An arginine stood on a loop just past the end of a strand in the target, a DUF6318 domain-containing protein from an unclassified Aeromicrobium. Its long, positively charged side chain marked one end of a site that also took in the strand, an acidic loop and the start of a helix. The binder was an 88-residue miniprotein. All structures and binding outcomes described here were computed, and none was measured.

Target sequence: MPPQASEDSPEGAAAFVKHYVDVFNYAAATGDVDELSRLSSPDCEGCQKYASKFRAIYSGGDRIAEKLWTLSDSDLLISRHMRVTAVINVNKGHGQTQPYKFNFDLPNEAPFVVEQLTLEETS

Starting binder sequence: MRRLKGRVLKGPLRAKQFRKIKNLIFEGNERLEEEGEDYEPSLRIRIRSDGIEEIIDVRFSDELAEEFERVLEEWEREERERRRRERQ

In silico complex, binder last:
């Protein structure tokens, strides 16, 4: 994990989410979800959904050939909790990508893990 | 209430200042909840892929905004001093 991703700062929170996206793509490309799981809280249902999906794909003998997530911009929201809202371009296949906003709920201070991962609904 | 929206941060917020800001917001949330307010004090910072950071939304009471400004002024002074030392 890059040193910046462990800093207790706005840049650190954003760098952590960027690193999480890199690890997500590694898990998608390999089926190896060990690091993705380490960066995720056991209670993060959204995180576990993706990890389970990758395990099922690769145990079934299939594979994912393309990079799934490309991170664009992120906002850090501080209120009762720390949340990074990230715009992620999701590869839908056949040269098609679509932007989505994902909410990464984080601990209030470093070291970071993803405590909840949710898709922000439009409208 | 002071206007903070649109302010570009000209350097990294360090762990010390970041902790001060977080504590102000967390304590502000507790205080406003006790007063029966309908909203949560919050701070939103845009972190662009090119590294530029901007305060894009602020929902603070006047008191919290004044405290937040003091923390930012302290940080800005420290960043100017650090840059001066690095040029030497």
């Amino acid at each position: 994990m890059p040193p910046q991703a462990s800093e207790d700062s706005p840049e650190g929170a954003a760098a952590f989410v960027k690193h999480y996206v890199d690890v997500f793509n590694y898990a998608a490309a390999t089926g190896d979800v060990d690091e993705l799981s380490r960066l995720s809280s056991p209670d993060c249902e959204g995180c576990q959904k993706y990890a389970s999906k990758f395990r099922a794909i690769y145990s079934g003998g299939d594979r994912i050939a393309e990079k799934l997530w490309t991170l664009s911009d992120s906002d850090l929201l501080i209120s009762r909790h720390m949340r990074v809202t990230a715009v992620i371009n999701v590869n839908k296949g056949h040269g098609q990508t679509q932007p989505y906003k994902f909410n990464f709920d984080l601990p209030n201070e470093a070291p970071f893990v993803v405590e909840q991962l949710t898709l922000e609904e439009t409208s | 209430m002071r206007r903070l929206k649109g302010r570009v941060l000209k350097g990294p917020l360090r762990a010390k200042q970041f902790r001060k800001i977080k504590n102000l917001i967390f304590e502000g949330n507790e205080r406003l909840e006790e007063e029966g307010e309908d909203y949560e004090p919050s701070l939103r910072i845009r972190i662009r892929s090119d590294g530029i950071e901007e305060i894009i939304d602020v929902r603070f009471s006047d008191e919290l905004a004044e405290e937040f400004e003091r923390v930012l002024e302290e940080w800005e002074r420290e960043e100017r001093e650090r840059r001066r030392r690095e040029r030497q």

The binder's first strand paired with the target's strand through backbone hydrogen bonds to Ser74, Leu76 and Ile78. Alongside, its first helix stretched from the target's Asp8 and Pro10 to that arginine, Arg80. Each trial mutated the baseline, meaning the best design so far, and was compared with it.

The first trial changed helix glutamate 33 to lysine and strand arginine 46 to methionine, residues that had formed salt bridges with the target's Arg80 and Asp75, respectively. Predicted binding was reduced. Lys33 only grazed Arg80, and Met46 hardly reached Ser74 and Asp75. Losing the charge pairs probably explained this, though their shares could not be separated.

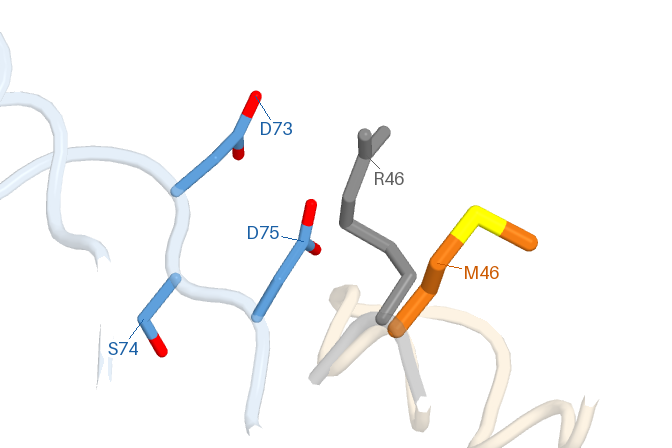
Arginine 46 to methionine near target Asp73, Ser74 and Asp75, with the old side chain gray, the new one orange and target residues blue, as in all close-ups. Here and below, any dashes link polar atoms that lie close in one sampled model; the description keeps to bonds found in a majority of the models.

The second trial combined lysine 22 to leucine with arginine 46 to phenylalanine. From the helix, Lys22 had paired with the target's Asp8, leaned on Ile78 and hydrogen-bonded to the Asn108 backbone, while Arg46 had paired with Asp75. The variant scored far below the baseline. Leu22 kept only the Ile78 contact, and Phe46 rested against Asp75. Hydrophobic groups were apparently poor substitutes for positive charges facing aspartates.

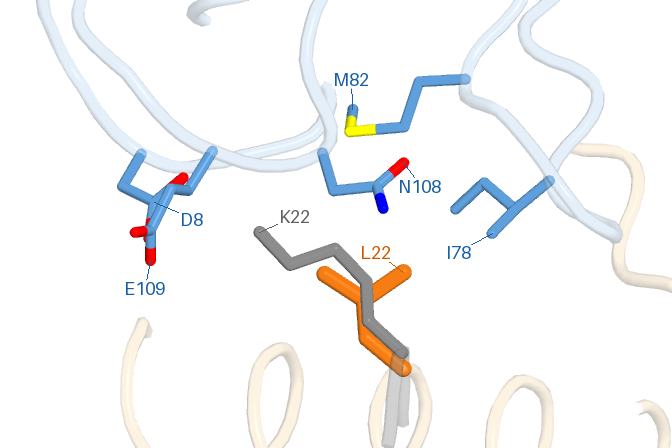
Lysine 22 to leucine, with target Asp8, Ile78, Met82, Asn108 and Glu109.

In the third trial, alanine 15 to tyrosine accompanied lysine 22 to histidine. Ala15 had just brushed the target's Asp8, the salt-bridge partner of Lys22. By the model, this design was less likely to bind. Tyr15 lay against Asp8, but His22 touched only Asn108. Shorter than lysine and mostly uncharged, histidine may have given up more than the tyrosine added.

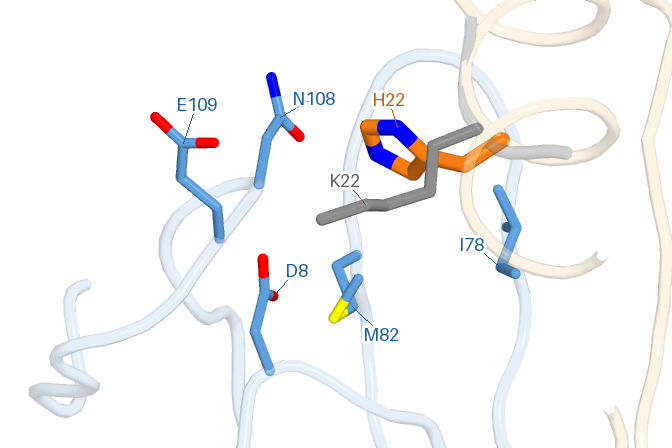
Lysine 22 to histidine, with target Asp8, Ile78 and Asn108.

Trial four changed alanine 15 to proline and serine 49 to valine. Ala15 had sat at the fringe of the target's Asp8, and Ser49, in a loop, had made a backbone hydrogen bond to Asp73. The pair was predicted to be severely damaging. The binder could not be placed reliably, so no contacts explained the result. Proline might have distorted the helix, or branched valine the loop.

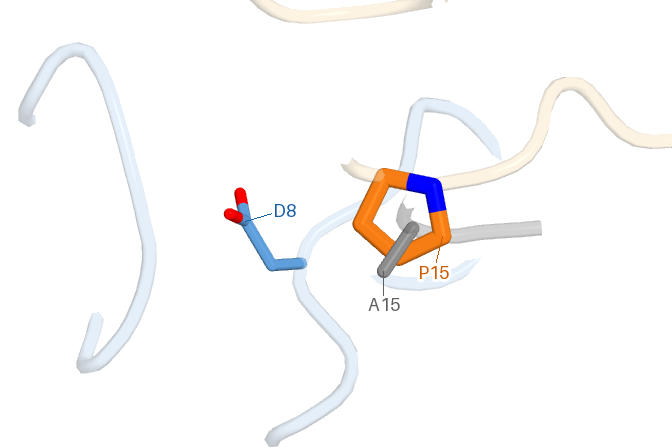
Alanine 15 to proline beside target Asp8.

Trial five changed helix arginine 14 to methionine, at a position only marginally in touch with the target's Asp8. Predicted binding was essentially unchanged, and the baseline was retained. Met14 made no lasting contact, suggesting that the position contributed little in this design.

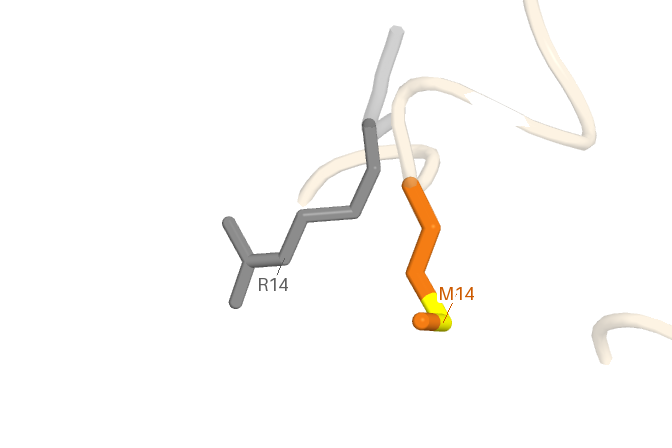
Arginine 14 to methionine, with no target residue close enough to draw.

The sixth trial took arginine 46 to tyrosine and isoleucine 56 to alanine. Arg46 had been salt-bridged to the target's Asp75, which Ile56 skimmed from the second strand. The combination was predicted to be deleterious. Tyr46 lay against Asp75 without an ion pair, and Ala56 fell out of reach. The missing charge was again a plausible cause, although the smaller residue at 56 could also have loosened the fold.

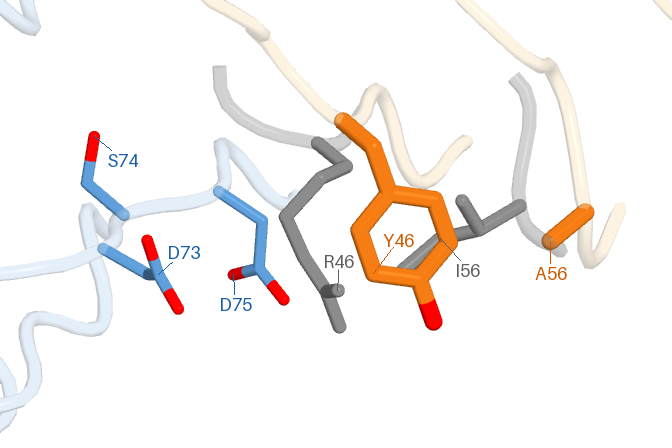
Arginine 46 to tyrosine and isoleucine 56 to alanine, with target Asp73, Ser74 and Asp75.

Trial seven joined leucine 13 to isoleucine with leucine 43 to tyrosine. Leu13 had touched the target's Pro10 from a loop, and the Leu43 backbone had hydrogen-bonded to that of Ile78. The model rated this variant far less likely to bind. It yielded no trustworthy arrangement of the two chains. A bulky tyrosine may have crowded the strand pairing, but neither mutation was tested alone.

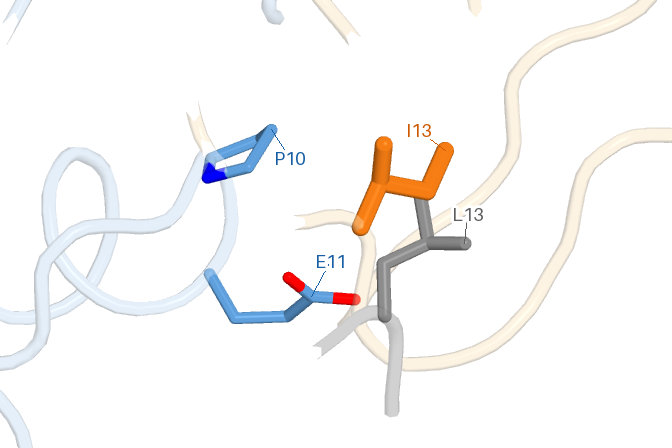
Leucine 13 to isoleucine, with target Pro10 and Glu11.

Glutamate 40 to methionine and leucine 43 to threonine made up the eighth trial. Glu40, in a loop, had formed a salt bridge with the target's Arg80, and Leu43 had paired with the Ile78 backbone. The result scored below the baseline. Met40 still touched Arg80 and Thr43 kept the backbone bond, so the cost probably lay in the lost charge, the lost leucine side chain, or both.

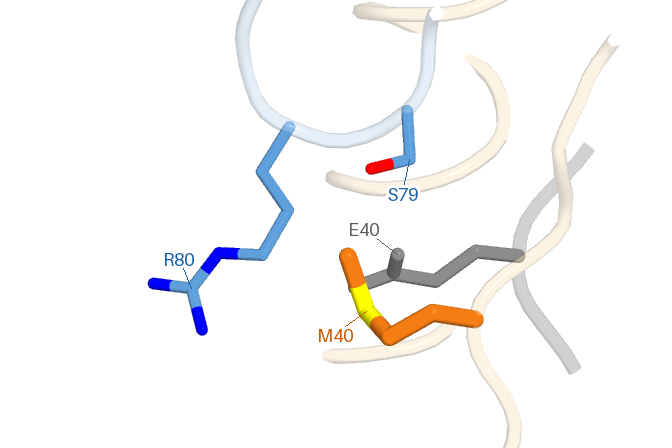
Glutamate 40 to methionine, with target Ser79 and Arg80.

Trial nine changed glutamine 17 to histidine, at a helix position with no persistent target contact. The mutation was predicted to be beneficial and entered the baseline. His17 also stayed clear of the target, so the contacts did not explain the gain.

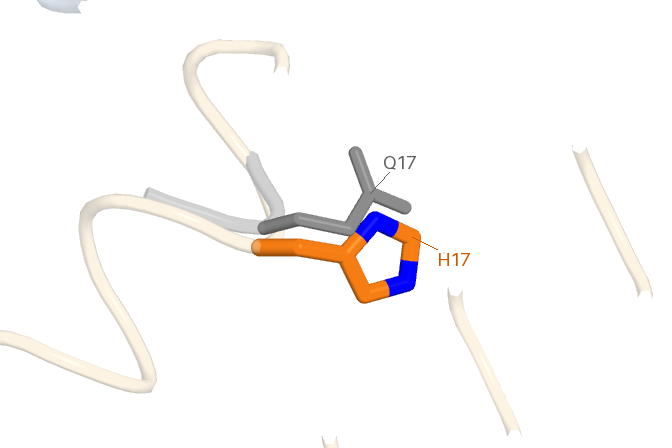
Glutamine 17 to histidine, with no target residue within drawing range.

The tenth trial changed phenylalanine 18 to tryptophan. From the helix, Phe18 had nestled among the target's Asp8, Ser9, Pro10, Leu76, Ile78 and Met82. Predicted binding was reduced. Trp18 touched the same residues, but a salt bridge that the baseline made from binder Arg19 to target Asp8 disappeared. The pocket seemed to suit the size and shape of phenylalanine, with the larger ring perhaps nudging its neighbors.

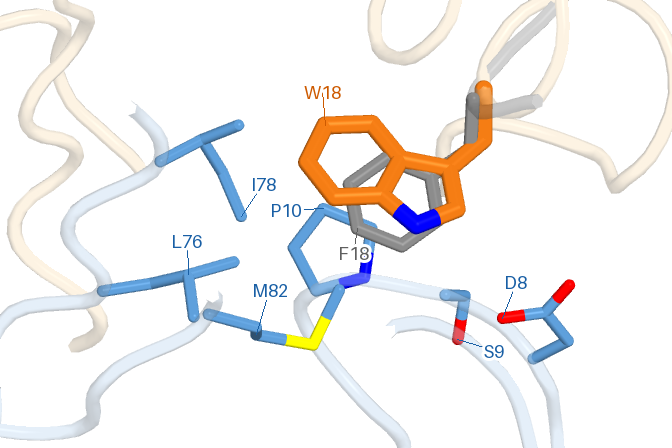
Phenylalanine 18 to tryptophan among target Asp8, Ser9, Pro10, Leu76, Ile78 and Met82.

In trial eleven, leucine 43 to alanine came with arginine 46 to glutamine. The original residues had supplied a backbone bond to the target's Ile78 and a salt bridge to Asp75, respectively. This design scored far below the baseline. Ala43 preserved the backbone bond, Gln46 scarcely met Asp75, and binder Phe26 lost touch with target Arg80. Polarity apparently could not replace charge at 46, and alanine may have left a gap beside the strand.

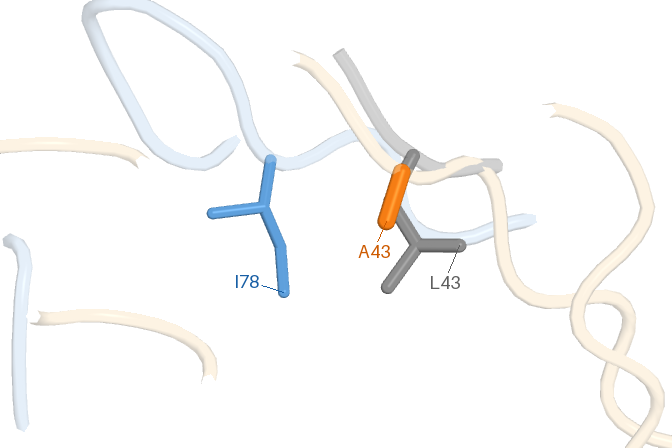
Leucine 43 to alanine beside target Ile78.

Trial twelve changed arginine 44 to phenylalanine. This strand residue had lain across the target's Leu77 and formed a salt bridge with Asp75. The mutation was predicted to be damaging. Phe44 kept Leu77 but lost Asp75, suggesting that arginine served both, offering its aliphatic stem to the leucine and its charged tip to the aspartate.

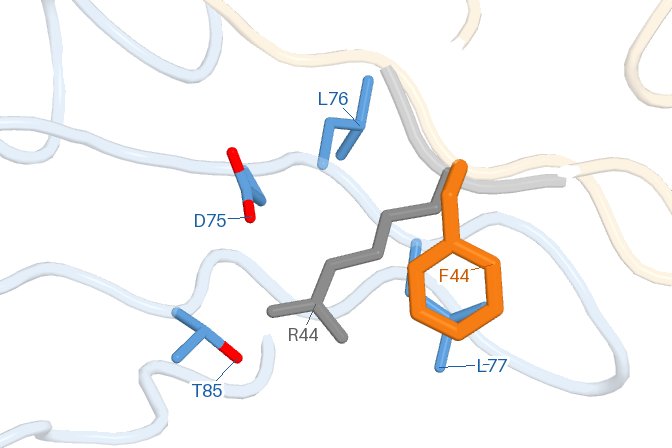
Arginine 44 to phenylalanine, with target Asp75, Leu76, Leu77 and Thr85.

The thirteenth trial paired leucine 13 to asparagine with arginine 70 to glutamate. Leu13 had contacted the target's Pro10, whereas Arg70, on the second helix, had no regular partner on the target. Predicted binding was improved, and both mutations were carried forward. Neither new residue held a target contact. Elsewhere, binder Arg14 gained a salt bridge to Glu11 and Ile45 settled against Leu76, while Arg19 lost its bridge to Asp8. The benefit was probably indirect and could not be assigned to either mutation.

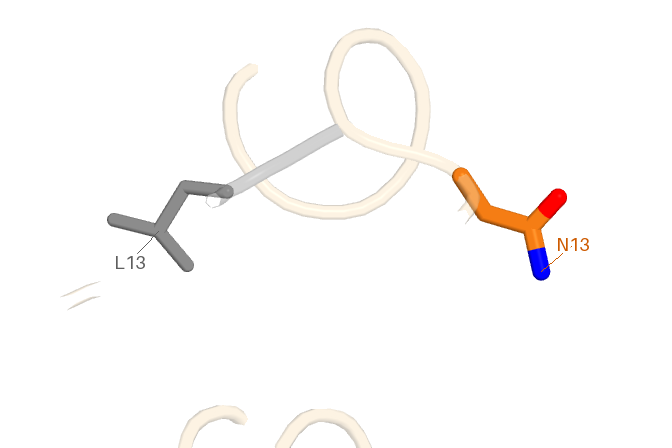
Leucine 13 to asparagine, with the old binder laid onto the new pose and no target residue near enough to draw.

Trial fourteen changed proline 41 to tyrosine and glutamate 53 to proline. Pro41 had lightly touched the target's Ile78 and Ser79 from a loop, and Glu53, on the second strand, had met Pro10 while lying near the like charge of Glu11. The pair was predicted to be advantageous and joined the baseline. Tyr41 remained peripheral, and Pro53 fitted against Pro10 and Glu11. Binder Lys22 reached Met82 and Arg44 regained its bridge to Asp75, although Ile47 lost its backbone bond to Ser74. Relief of charge repulsion was a plausible reason, but the tyrosine might also have contributed.

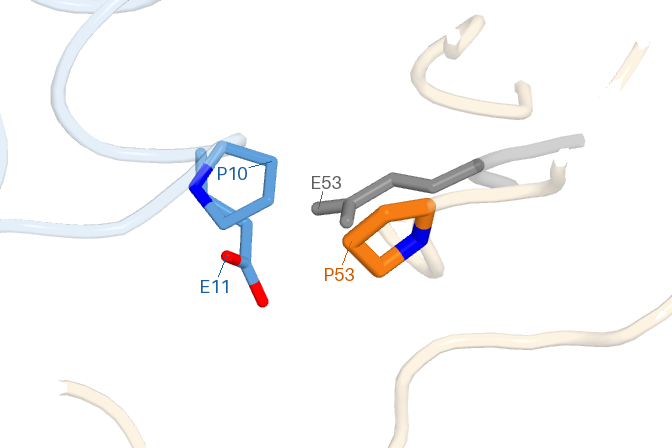
Glutamate 53 to proline, with target Pro10 and Glu11.

Trial fifteen combined phenylalanine 18 to histidine with isoleucine 47 to methionine. Phe18 had filled its pocket, and Ile47, on the first strand, had rested on the target's Pro10 and Glu11. Predicted binding was greatly reduced. The binder moved, leaving His18 hydrogen-bonded to Glu11 and Met47 against the target's Lys18 and Leu76. A smaller, polar ring probably anchored poorly in the largely hydrophobic pocket, though the methionine may have shared responsibility.

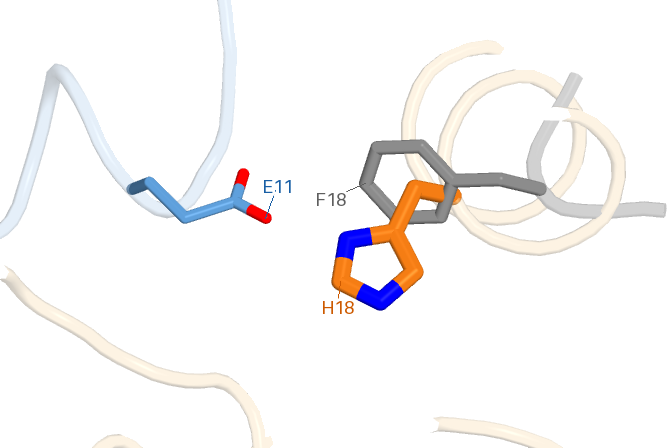
Phenylalanine 18 to histidine near target Glu11, with the old binder laid onto the new pose.

Trial sixteen changed lysine 22 to glutamate. The lysine had linked the target's Asp8, Ile78, Met82 and Asn108 backbone. By the model, the variant was less likely to bind. Glu22 lost those interactions and put a negative charge near Asp8, and a restored bridge from binder Arg19 to Asp8 did not make up for it. As with leucine and histidine, the position appeared to need a long, positive side chain.

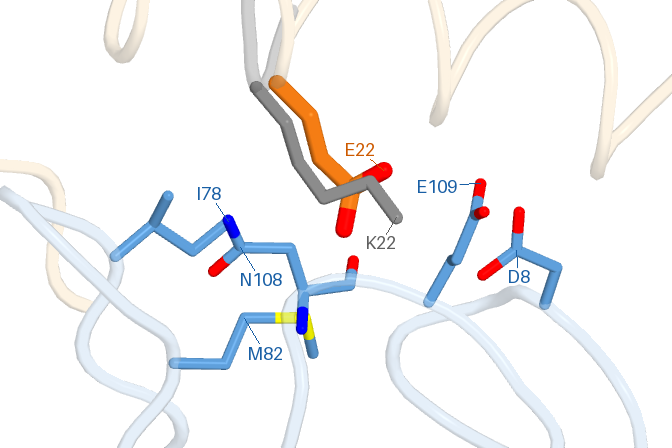
Lysine 22 to glutamate, with target Asp8, Ile78, Met82, Asn108 and Glu109.

Trial seventeen changed phenylalanine 18 to proline together with lysine 22 to glutamate, replacing both the pocket residue and the partner of the target's Asp8. The design scored far below the baseline. The binder slid to a different position, with Pro18 off the target, Glu22 near the like-charged Glu11, and Ile25 and Phe26 parted from target Ile78. Since the glutamate alone had cost less, proline likely added damage by emptying the pocket and disturbing the helix.

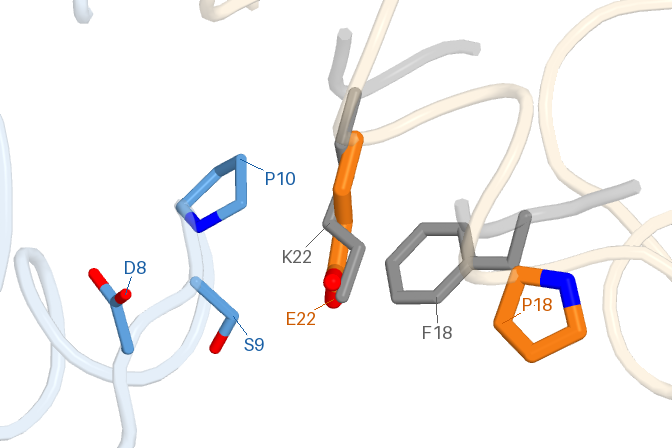
Phenylalanine 18 to proline and lysine 22 to glutamate near target Asp8, Ser9 and Pro10, with the old binder laid onto the new pose.

The best design was therefore that of trial fourteen, carrying leucine 13 to asparagine, glutamine 17 to histidine, proline 41 to tyrosine, glutamate 53 to proline and arginine 70 to glutamate. It scored far above the starting binder, and its interface was predicted with confidence.

Final binder sequence: MRRLKGRVLKGPNRAKHFRKIKNLIFEGNERLEEEGEDYEYSLRIRIRSDGIPEIIDVRFSDELAEEFEEVLEEWEREERERRRRERQ

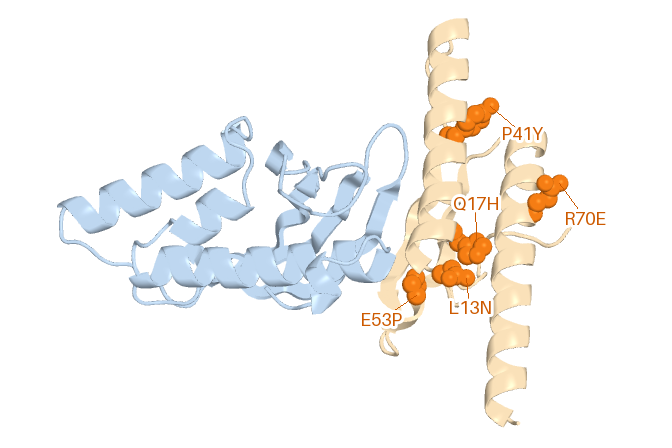
The final complex, with the target pale blue, the binder pale orange and side chains that differ from the start as orange spheres.

For this target, the predictions favored a binder strand paired with the backbone of Leu76 and Ile78, flanked by a helix that set phenylalanine 18 into the pocket around Pro10, Leu76, Ile78 and Met82. Binder Ile25, Phe26, Ile45 and Ile47 extended that hydrophobic surface, though none was tested alone. Around it, the predictions favored complementary charges: lysine 22 for the target's Asp8, arginines 44 and 46 for Asp75, and glutamates 33 and 40 for Arg80. Single mutations supported positions 18, 22 and 44, whereas the case for 33, 40, 46 and leucine 43 rested on paired changes, as did the preference for an uncharged residue at 53. The predictions argued against larger, polar or helix-breaking residues at 18, acids near the target's Asp8 or Glu11, and trading salt bridges for hydrophobic contact. The gains came from the margins of the interface and beyond, with the central residues left intact.